A site lined with aromatic rings and dotted with charges poses an awkward chemical problem: a binder has to cover greasy surface without stranding the polar groups that it strips of water. The target here, a nuclear transport factor 2 family protein, offered that mixture to a nanobody.

Target sequence: MIKENDVVKWMEEFRNAWVNKDKDRVLSLFSETKNYYERPFKSATTKEEIQSYWNDIDNLTDITLDYEIYAIENDVACIHWVNKYTYQEKRYHLDGVFMIKFDEFKNCIEFRQWWFME

Starting nanobody: QVQLVESGGGSAQPGGSLRLSCAVSGSISNIEYMGWFRQAPGKQRELVARIDSDRDRTNYADSVKGRFTISRDNGWNTVYLQSNSLKPEDSAVYYCNVRLLIAPGGVFINYWGQGTQVTVSS

This is the structural model for those sequences.
């Protein structure tokens, strides 16, 4: 059974890796992921496909990610987040939800998200 | 790094046609959409047409509906703009654009080509 502390640990590693643009650390968090949905209807199922979403992260600066855990049901966590970053001197603000399914070893096996840009 | 190279611009008579092409460096799996924008002297850059990776849904500016058609090859290596029934008002620099989705959660970045001039005689 996934506990709140397990989810917080995973999310803190994700947040720190994202904020520091540590692509290798982000990709290690998804090492067991079978389905990665950057958007609905299309999942990345290989490490190379997942990596393609992270190749251009160095174009961003001043990244912040705030989150709160809304629910944990069995091995699925529902997480509300707010993401901000600067790109080409403009500040972007996004609000969204992650749905993360974990295995018995606390690895992310399915990653889903929905979001809107302000 | 993504690079976009436009071709197919030039001069046309009113009522004529041009086919613009945009070559994309490499295969890119994280495309949100590709499209064409244009900018005439003294005006803001405006959307002409785009094609989304989500079920190839298309969107056109009202000023070109029924005259212009956007399409792509199977691999997203090339996007095309078939521009028919050209008018002097279509004269502009046409820019190819790709919008990529990057993680986490809806972070979009855009790449632009250098542009290709379309000139329709008045």
């Amino acid at each position: 059974m996934i506990k709140e502390n397990d989810v917080v640990k995973w999310m803190e590693e994700f947040r720190n890796a994202w904020v520091n643009k540590d692509k290798d650390r982000v990709l290690s968090l998804f090492s067991e992921t079978k389905n990665y949905y950057e958007r609905p209807f299309k999942s990345a199922t290989t490490k190379e496909e997942i990596q393609s979403y992270w190749n251009d992260i160095d174009n961003l600066t001043d990244i912040t990610l705030d989150y709160e855990i809304y629910a944990i049901e069995n091995d699925v966590a529902c997480i509300h987040w707010v993401n901000k970053y600067t790109y080409q001197e403009k500040r972007y603000h996004l609000d969204g939800v992650f749905m993360i399914k974990f295995d018995e070893f606390k690895n992310c096996i399915e990653f889903r998200q929905w979001w809107f840009m302000e | 790094q993504v690079q976009l190279v436009e071709s197919g611009g030039g001069s046309a008579q009113p009522g004529g046609s041009l086919r613009l092409s945009c070559a994309v460096s490499g295969s890119i799996s994280n495309i949100e959409y590709m499209g064409w924008f244009r900018q005439a002297p003294g005006k803001q850059r405006e959307l002409v047409a785009r094609i989304d990776s989500d079920r190839d849904r298309t969107n056109y500016a009202d000023s070109v509906k029924g005259r212009f058609t956007i399409s792509r090859d199977n691999g997203w290596n090339t996007v095309y703009l078939q521009s028919n029934s050209l008018k002097p008002e279509d004269s502009a620099v046409y820019y190819c654009n790709v919008r990529l989705l990057i993680a986490p959660g809806g972070v979009f970045i855009n790449y632009w080509g250098q542009g290709t001039q379309v000139t329709v005689s008045s």

Every structure, gain, loss and tie below was computed, and none was measured. At each step, a script made swaps in the best design so far, called the reference. Numbering runs sequentially along each chain rather than following an antibody scheme.

## Step 1: Positions 103 and 109

The swaps were A to V at position 103 and I to Q at position 109, both in CDR3, the nanobody's third binding loop. The starting design could not be placed reliably on the target, so its contacts were unknown. Predicted binding was lower, and the pair was dropped. The variant had no dependable pose to explain why.

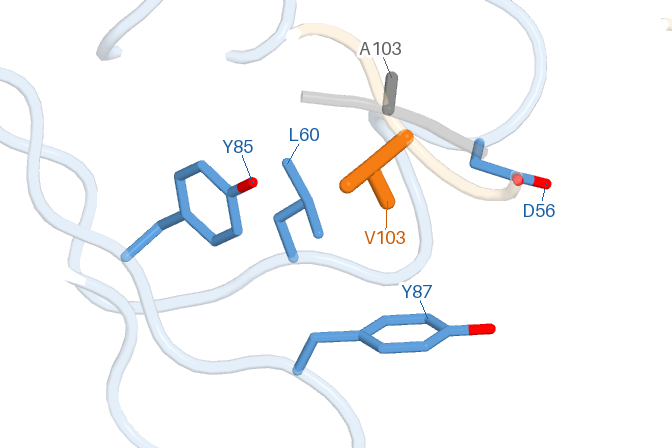
A to V at 103 near target D56, L60, Y85 and Y87 (blue), with the old binder overlaid on the new pose, the old side chain gray and the new orange. Each close-up shows one of several predicted models, with close polar atoms joined by dashes; the text goes by what most predictions agree on, which may be fewer bonds.

## Step 2: Position 105

G to R at position 105 put a long, positive side chain into CDR3. In the model, this appeared to leave the nanobody worse at binding. Bulk or charge may have been unwelcome, though the pose remained uncertain.

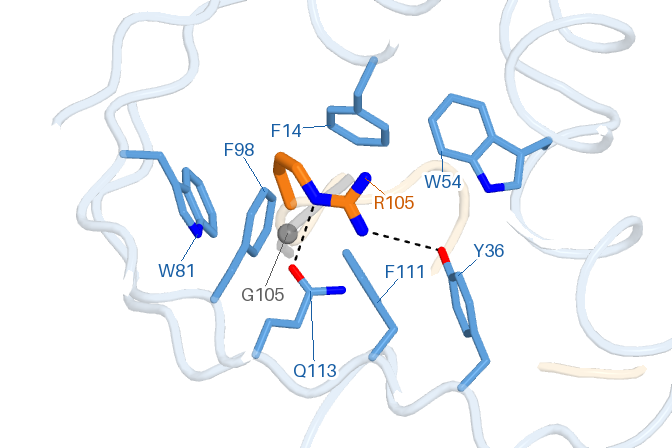
G to R at 105, with target F14, W54, W81 and F98.

## Step 3: Positions 34 and 110

M to E at position 34 in CDR1 came with N to D at position 110 in CDR3. The pair was a predicted loss for binding. No trustworthy contacts implicated either new acid.

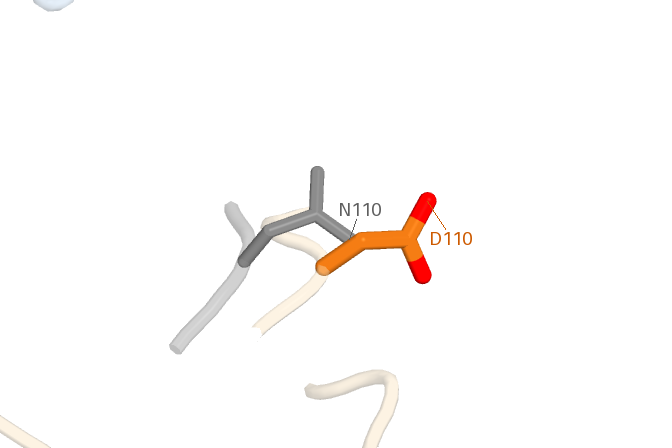
N to D at 110, with no target residue close enough to draw.

## Step 4: Position 109

I to E at position 109 traded a branched hydrocarbon for a negative charge. This form was computed to perform worse than the reference, again with no clear pose to interpret.

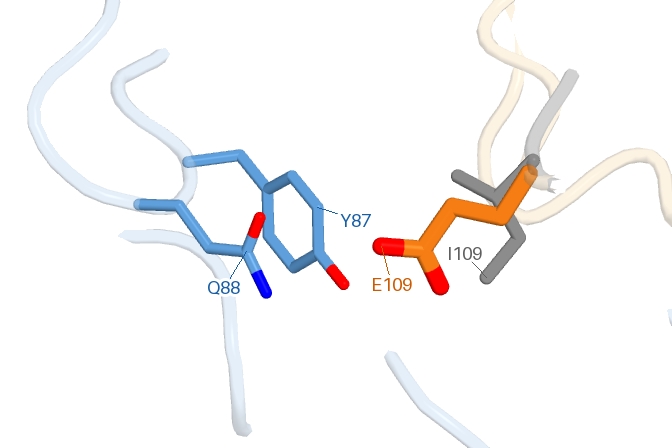
I to E at 109 near target Y87 and Q88, with the old binder overlaid on the new pose.

## Step 5: Position 105

G to A at position 105 added just a methyl group. Predicted binding held about steady, and the reference kept its glycine. Placement was still unresolved, but a small addition seemed easier to tolerate than arginine.

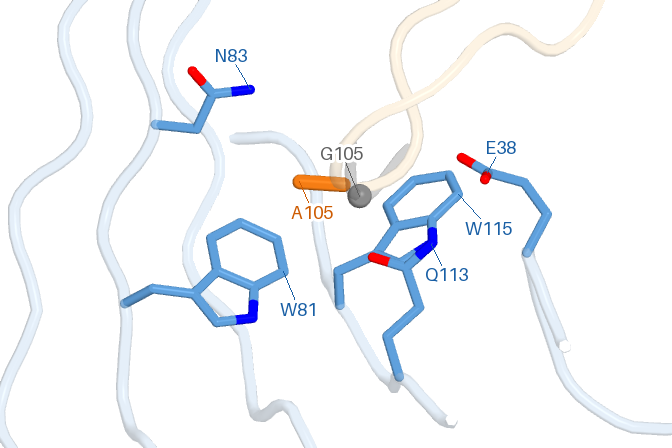
G to A at 105, with target E38, W81 and N83.

## Step 6: Position 111

Y to N at position 111 replaced a CDR3 ring with a short amide. The modelled nanobody appeared to bind less well. Lost aromatic surface was a possible cause, with no reliable structure to confirm it.

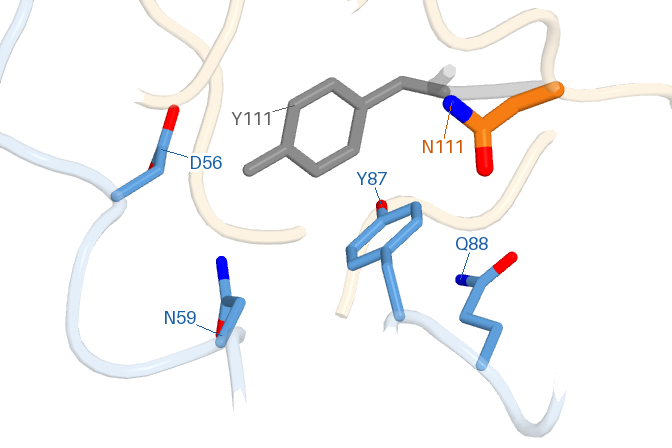
Y to N at 111, with target D56, N59 and Y87.

## Step 7: Position 109

I to Q at position 109 returned on its own. It was a computed loss for binding. Contacts remained unknown, but setbacks with both glutamate and neutral glutamine suggested a preference for a hydrophobic residue here.

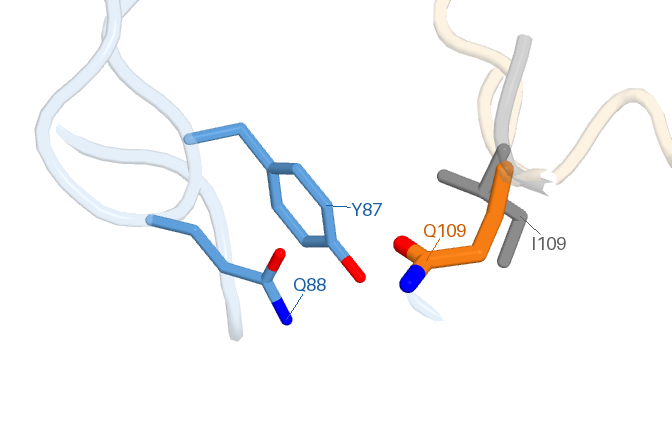
I to Q at 109 near target Y87 and Q88, with the old binder overlaid on the new pose.

## Step 8: Positions 30 and 101

N to D at position 30 and L to D at position 101 added acids to CDR1 and CDR3. This form was predicted to fall short of the reference. Without a settled pose, the cause stayed open.

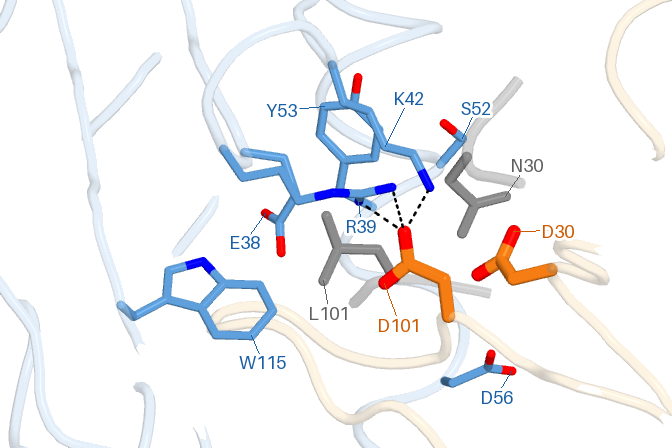
N to D at 30 and L to D at 101, with target E38, R39, S52 and Y53.

## Step 9: Positions 103 and 104

A to M at position 103 accompanied P to E at position 104. Expected binding was lower. Burying an acid can be costly, but the uncertain placement left that a guess.

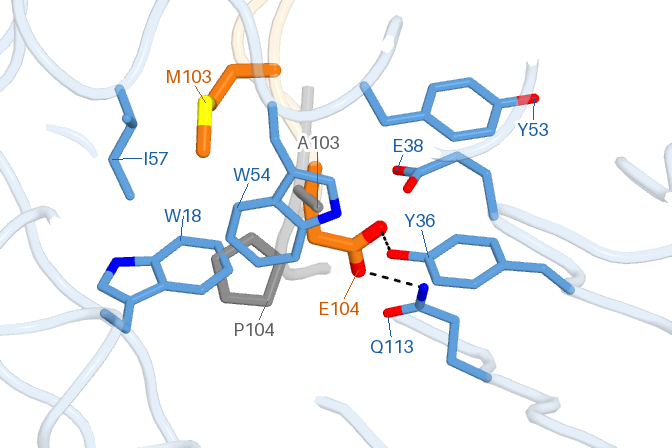
A to M at 103 and P to E at 104, with target W18, E38 and W54.

## Step 10: Positions 100 and 106

L to P at position 100 and G to D at position 106 both narrowed the backbone shapes open to CDR3. In the model, they appeared to weaken binding, so the starting design remained the reference. The loop may have been strained, although no firm pose supported this.

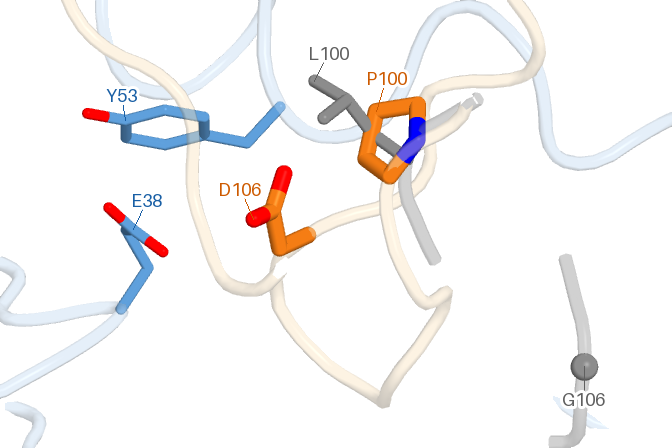
L to P at 100 and G to D at 106 near target E38 and Y53, with the old binder overlaid on the new pose.

## Step 11: Position 104

P to M at position 104 exchanged a rigid ring, whose contacts were unknown, for a flexible hydrophobic chain. This was a large predicted gain for binding and became the reference.

The nanobody now had a credible pose. Its M104 nestled against target F14, W18, W81, N83 and F98, while its backbone hydrogen-bonded to target E38 and N83. Methionine probably filled this aromatic pocket without the charge that glutamate had brought. It also supplied a backbone NH, which proline lacks.

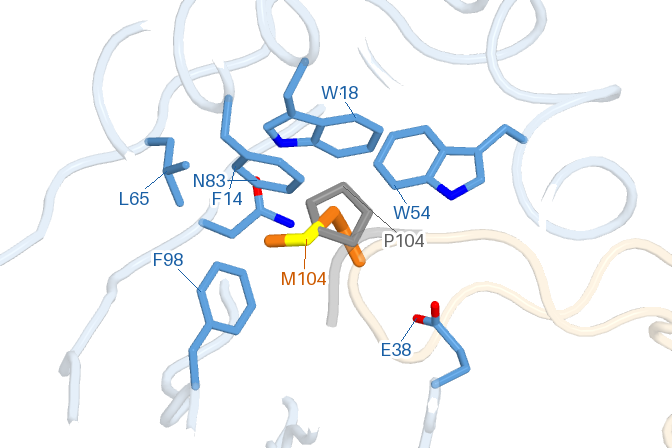
P to M at 104, with target F14, W18, E38, N83 and F98.

## Step 12: Positions 103 and 105

Next came A to F at position 103 and G to R at position 105. Binder A103 had rested against target Y53 and W54, sharing a backbone-to-backbone hydrogen bond with Y53. The backbone of binder G105 had bonded to target E38 and Y85.

This form was computed to perform far worse than the reference and was discarded. The pose became unreliable, perhaps because two bulky neighbours kept M104 out of its pocket.

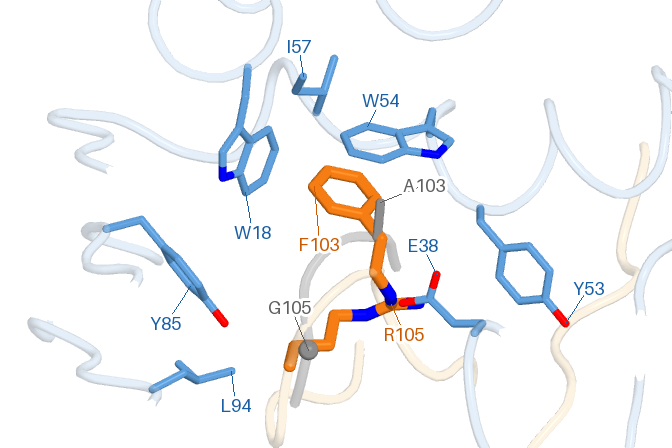
A to F at 103 and G to R at 105, with target E38, Y53, W54 and Y85.

## Step 13: Positions 101 and 104

L to F at position 101 was paired with M to P at position 104. The leucine had lain against target E38, R39 and Y53, and the methionine had occupied the pocket.

Predicted binding was lower, so the reference stood. No dependable pose survived. Given step 11, restoring proline was the likelier cause, though the phenylalanine was never tested alone.

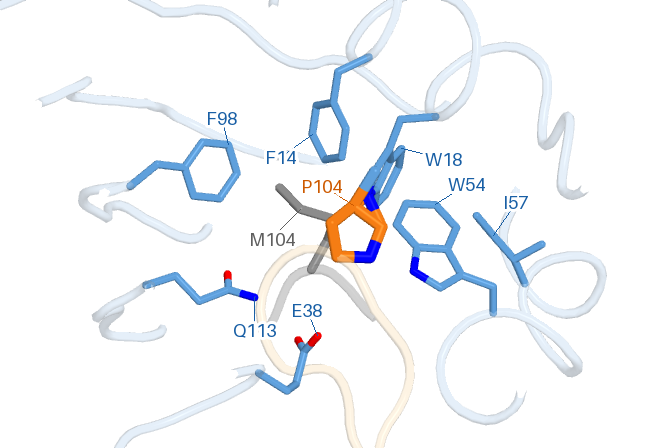
M to P at 104, with target F14, W18, E38 and F98.

## Step 14: Positions 107 and 110

V to L at position 107 came with N to D at position 110. The valine had touched target Y85 and Y87, while the asparagine had no consistent partner. In the model, the pair appeared to improve binding, and both were carried forward.

Binder L107 kept both tyrosines and reached target L60 and Y92, while M104 added contact with target W54. Binder D110 made no lasting contact. Leucine's longer reach was the plausible explanation, but this step did not isolate it.

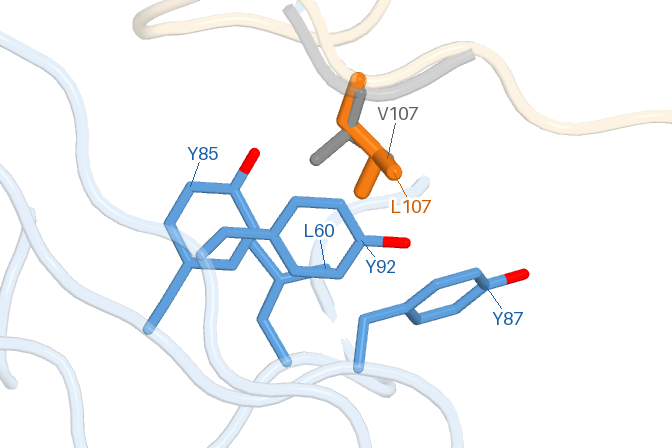
V to L at 107, with target L60, Y85, Y87 and Y92.

## Step 15: Positions 28 and 30

CDR1 received I to H at position 28 and N to F at position 30. The isoleucine had only grazed target S52. The asparagine had hydrogen-bonded to that serine's backbone and pressed against both it and target Y53.

The pair was a large predicted loss for binding and was set aside. Binder H28 still just brushed S52, and F30 kept only the Y53 contact. Between them, binder S29 lost its hold on target E49 and S52. Phenylalanine's side chain cannot hydrogen-bond as asparagine's did, which may have unsettled the loop, though either swap could have contributed.

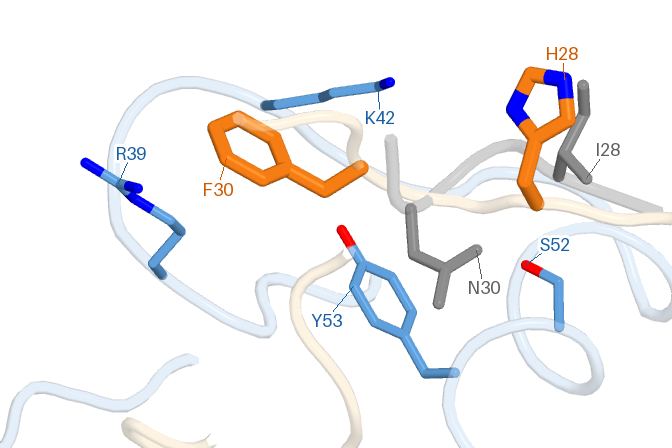
I to H at 28 and N to F at 30, with target K42, S52 and Y53.

## Step 16: Positions 102 and 108

I to N at position 102 and F to Q at position 108 made CDR3 more polar. The isoleucine had lightly touched target E38, Y53, D56 and I57, and the phenylalanine had skimmed target R39.

This form was expected to bind less well than the reference and was dropped. Binder N102 kept the faint contacts except I57, and Q108 met target W115 and M117. Elsewhere, binder S53 and L107 gained contacts, while S29 lost its links to target K42 and E49. These mixed changes did not clearly explain the decline.

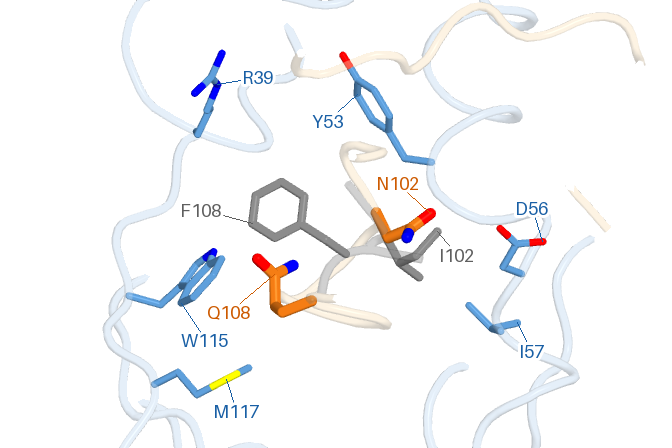
I to N at 102 and F to Q at 108, with target Y53, I57, W115 and M117.

## Step 17: Positions 31 and 54

I to F at position 31 in CDR1 joined D to I at position 54 in CDR2. Binder I31 had scarcely reached target K42, and D54 had no stable contact. Predicted binding was much higher, and this became the reference.

Binder I54 settled against target F41. The F31 backbone and binder S53 both hydrogen-bonded to target K42. Binder S27 gained a bond to target N55, and the N30 backbone gained one to target S52. In exchange, binder S29 lost its bonds to target E49 and S52, and Y111 its packing against target D56. Together, the swaps probably seated the nanobody better against the target's F41 and K42 loop.

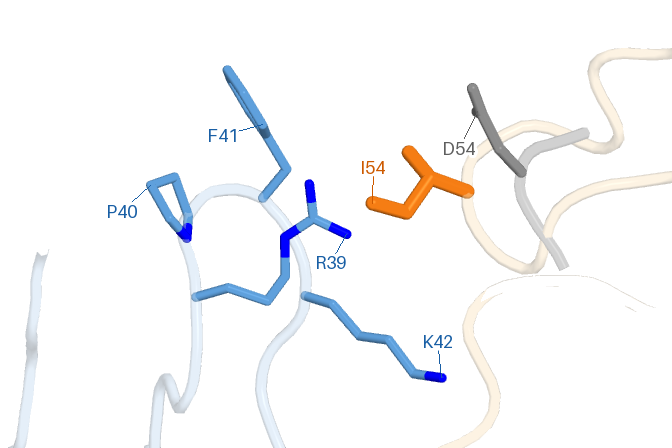
D to I at 54, with target R39, P40, F41 and K42.

## What the predictions favor

The best design came from step 17 and was predicted to bind far better than the start. It carried I to F at 31, D to I at 54, P to M at 104, V to L at 107 and N to D at 110.

Final nanobody: QVQLVESGGGSAQPGGSLRLSCAVSGSISNFEYMGWFRQAPGKQRELVARIDSIRDRTNYADSVKGRFTISRDNGWNTVYLQSNSLKPEDSAVYYCNVRLLIAMGGLFIDYWGQGTQVTVSS

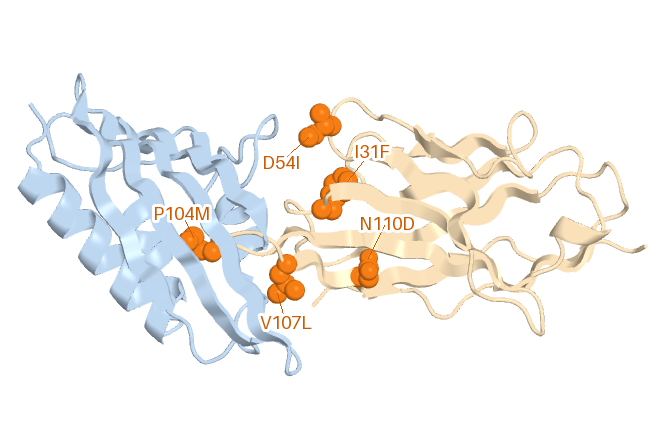
The final complex, with the target pale blue, the binder pale orange and side chains changed from the start as orange spheres.

Above all, the predictions favor a flexible hydrophobic side chain at binder position 104, reaching among target F14, W18, W81 and F98. Small neighbours at 103 and 105 appear to let the backbone approach for hydrogen bonds. Aliphatic residues suit the flanks, with 101 against target Y53 and W115, 107 among Y85, Y87 and Y92, and 109 on Y87.

Outside CDR3, they favor a hydrophobic residue at 54 facing target F41, a hydrogen-bonding side chain at 30 facing S52, and bonds from 31 and 53 to K42, though this evidence came from paired swaps. Binder E32, never varied, formed a salt bridge with target R39, and Y111 hydrogen-bonded to target D56.

The predictions argue against proline at 104, arginine at 105, polar replacements at 109 and asparagine at 111. More tentatively, they discourage extra bulk at 103 and acids at 101 or 104.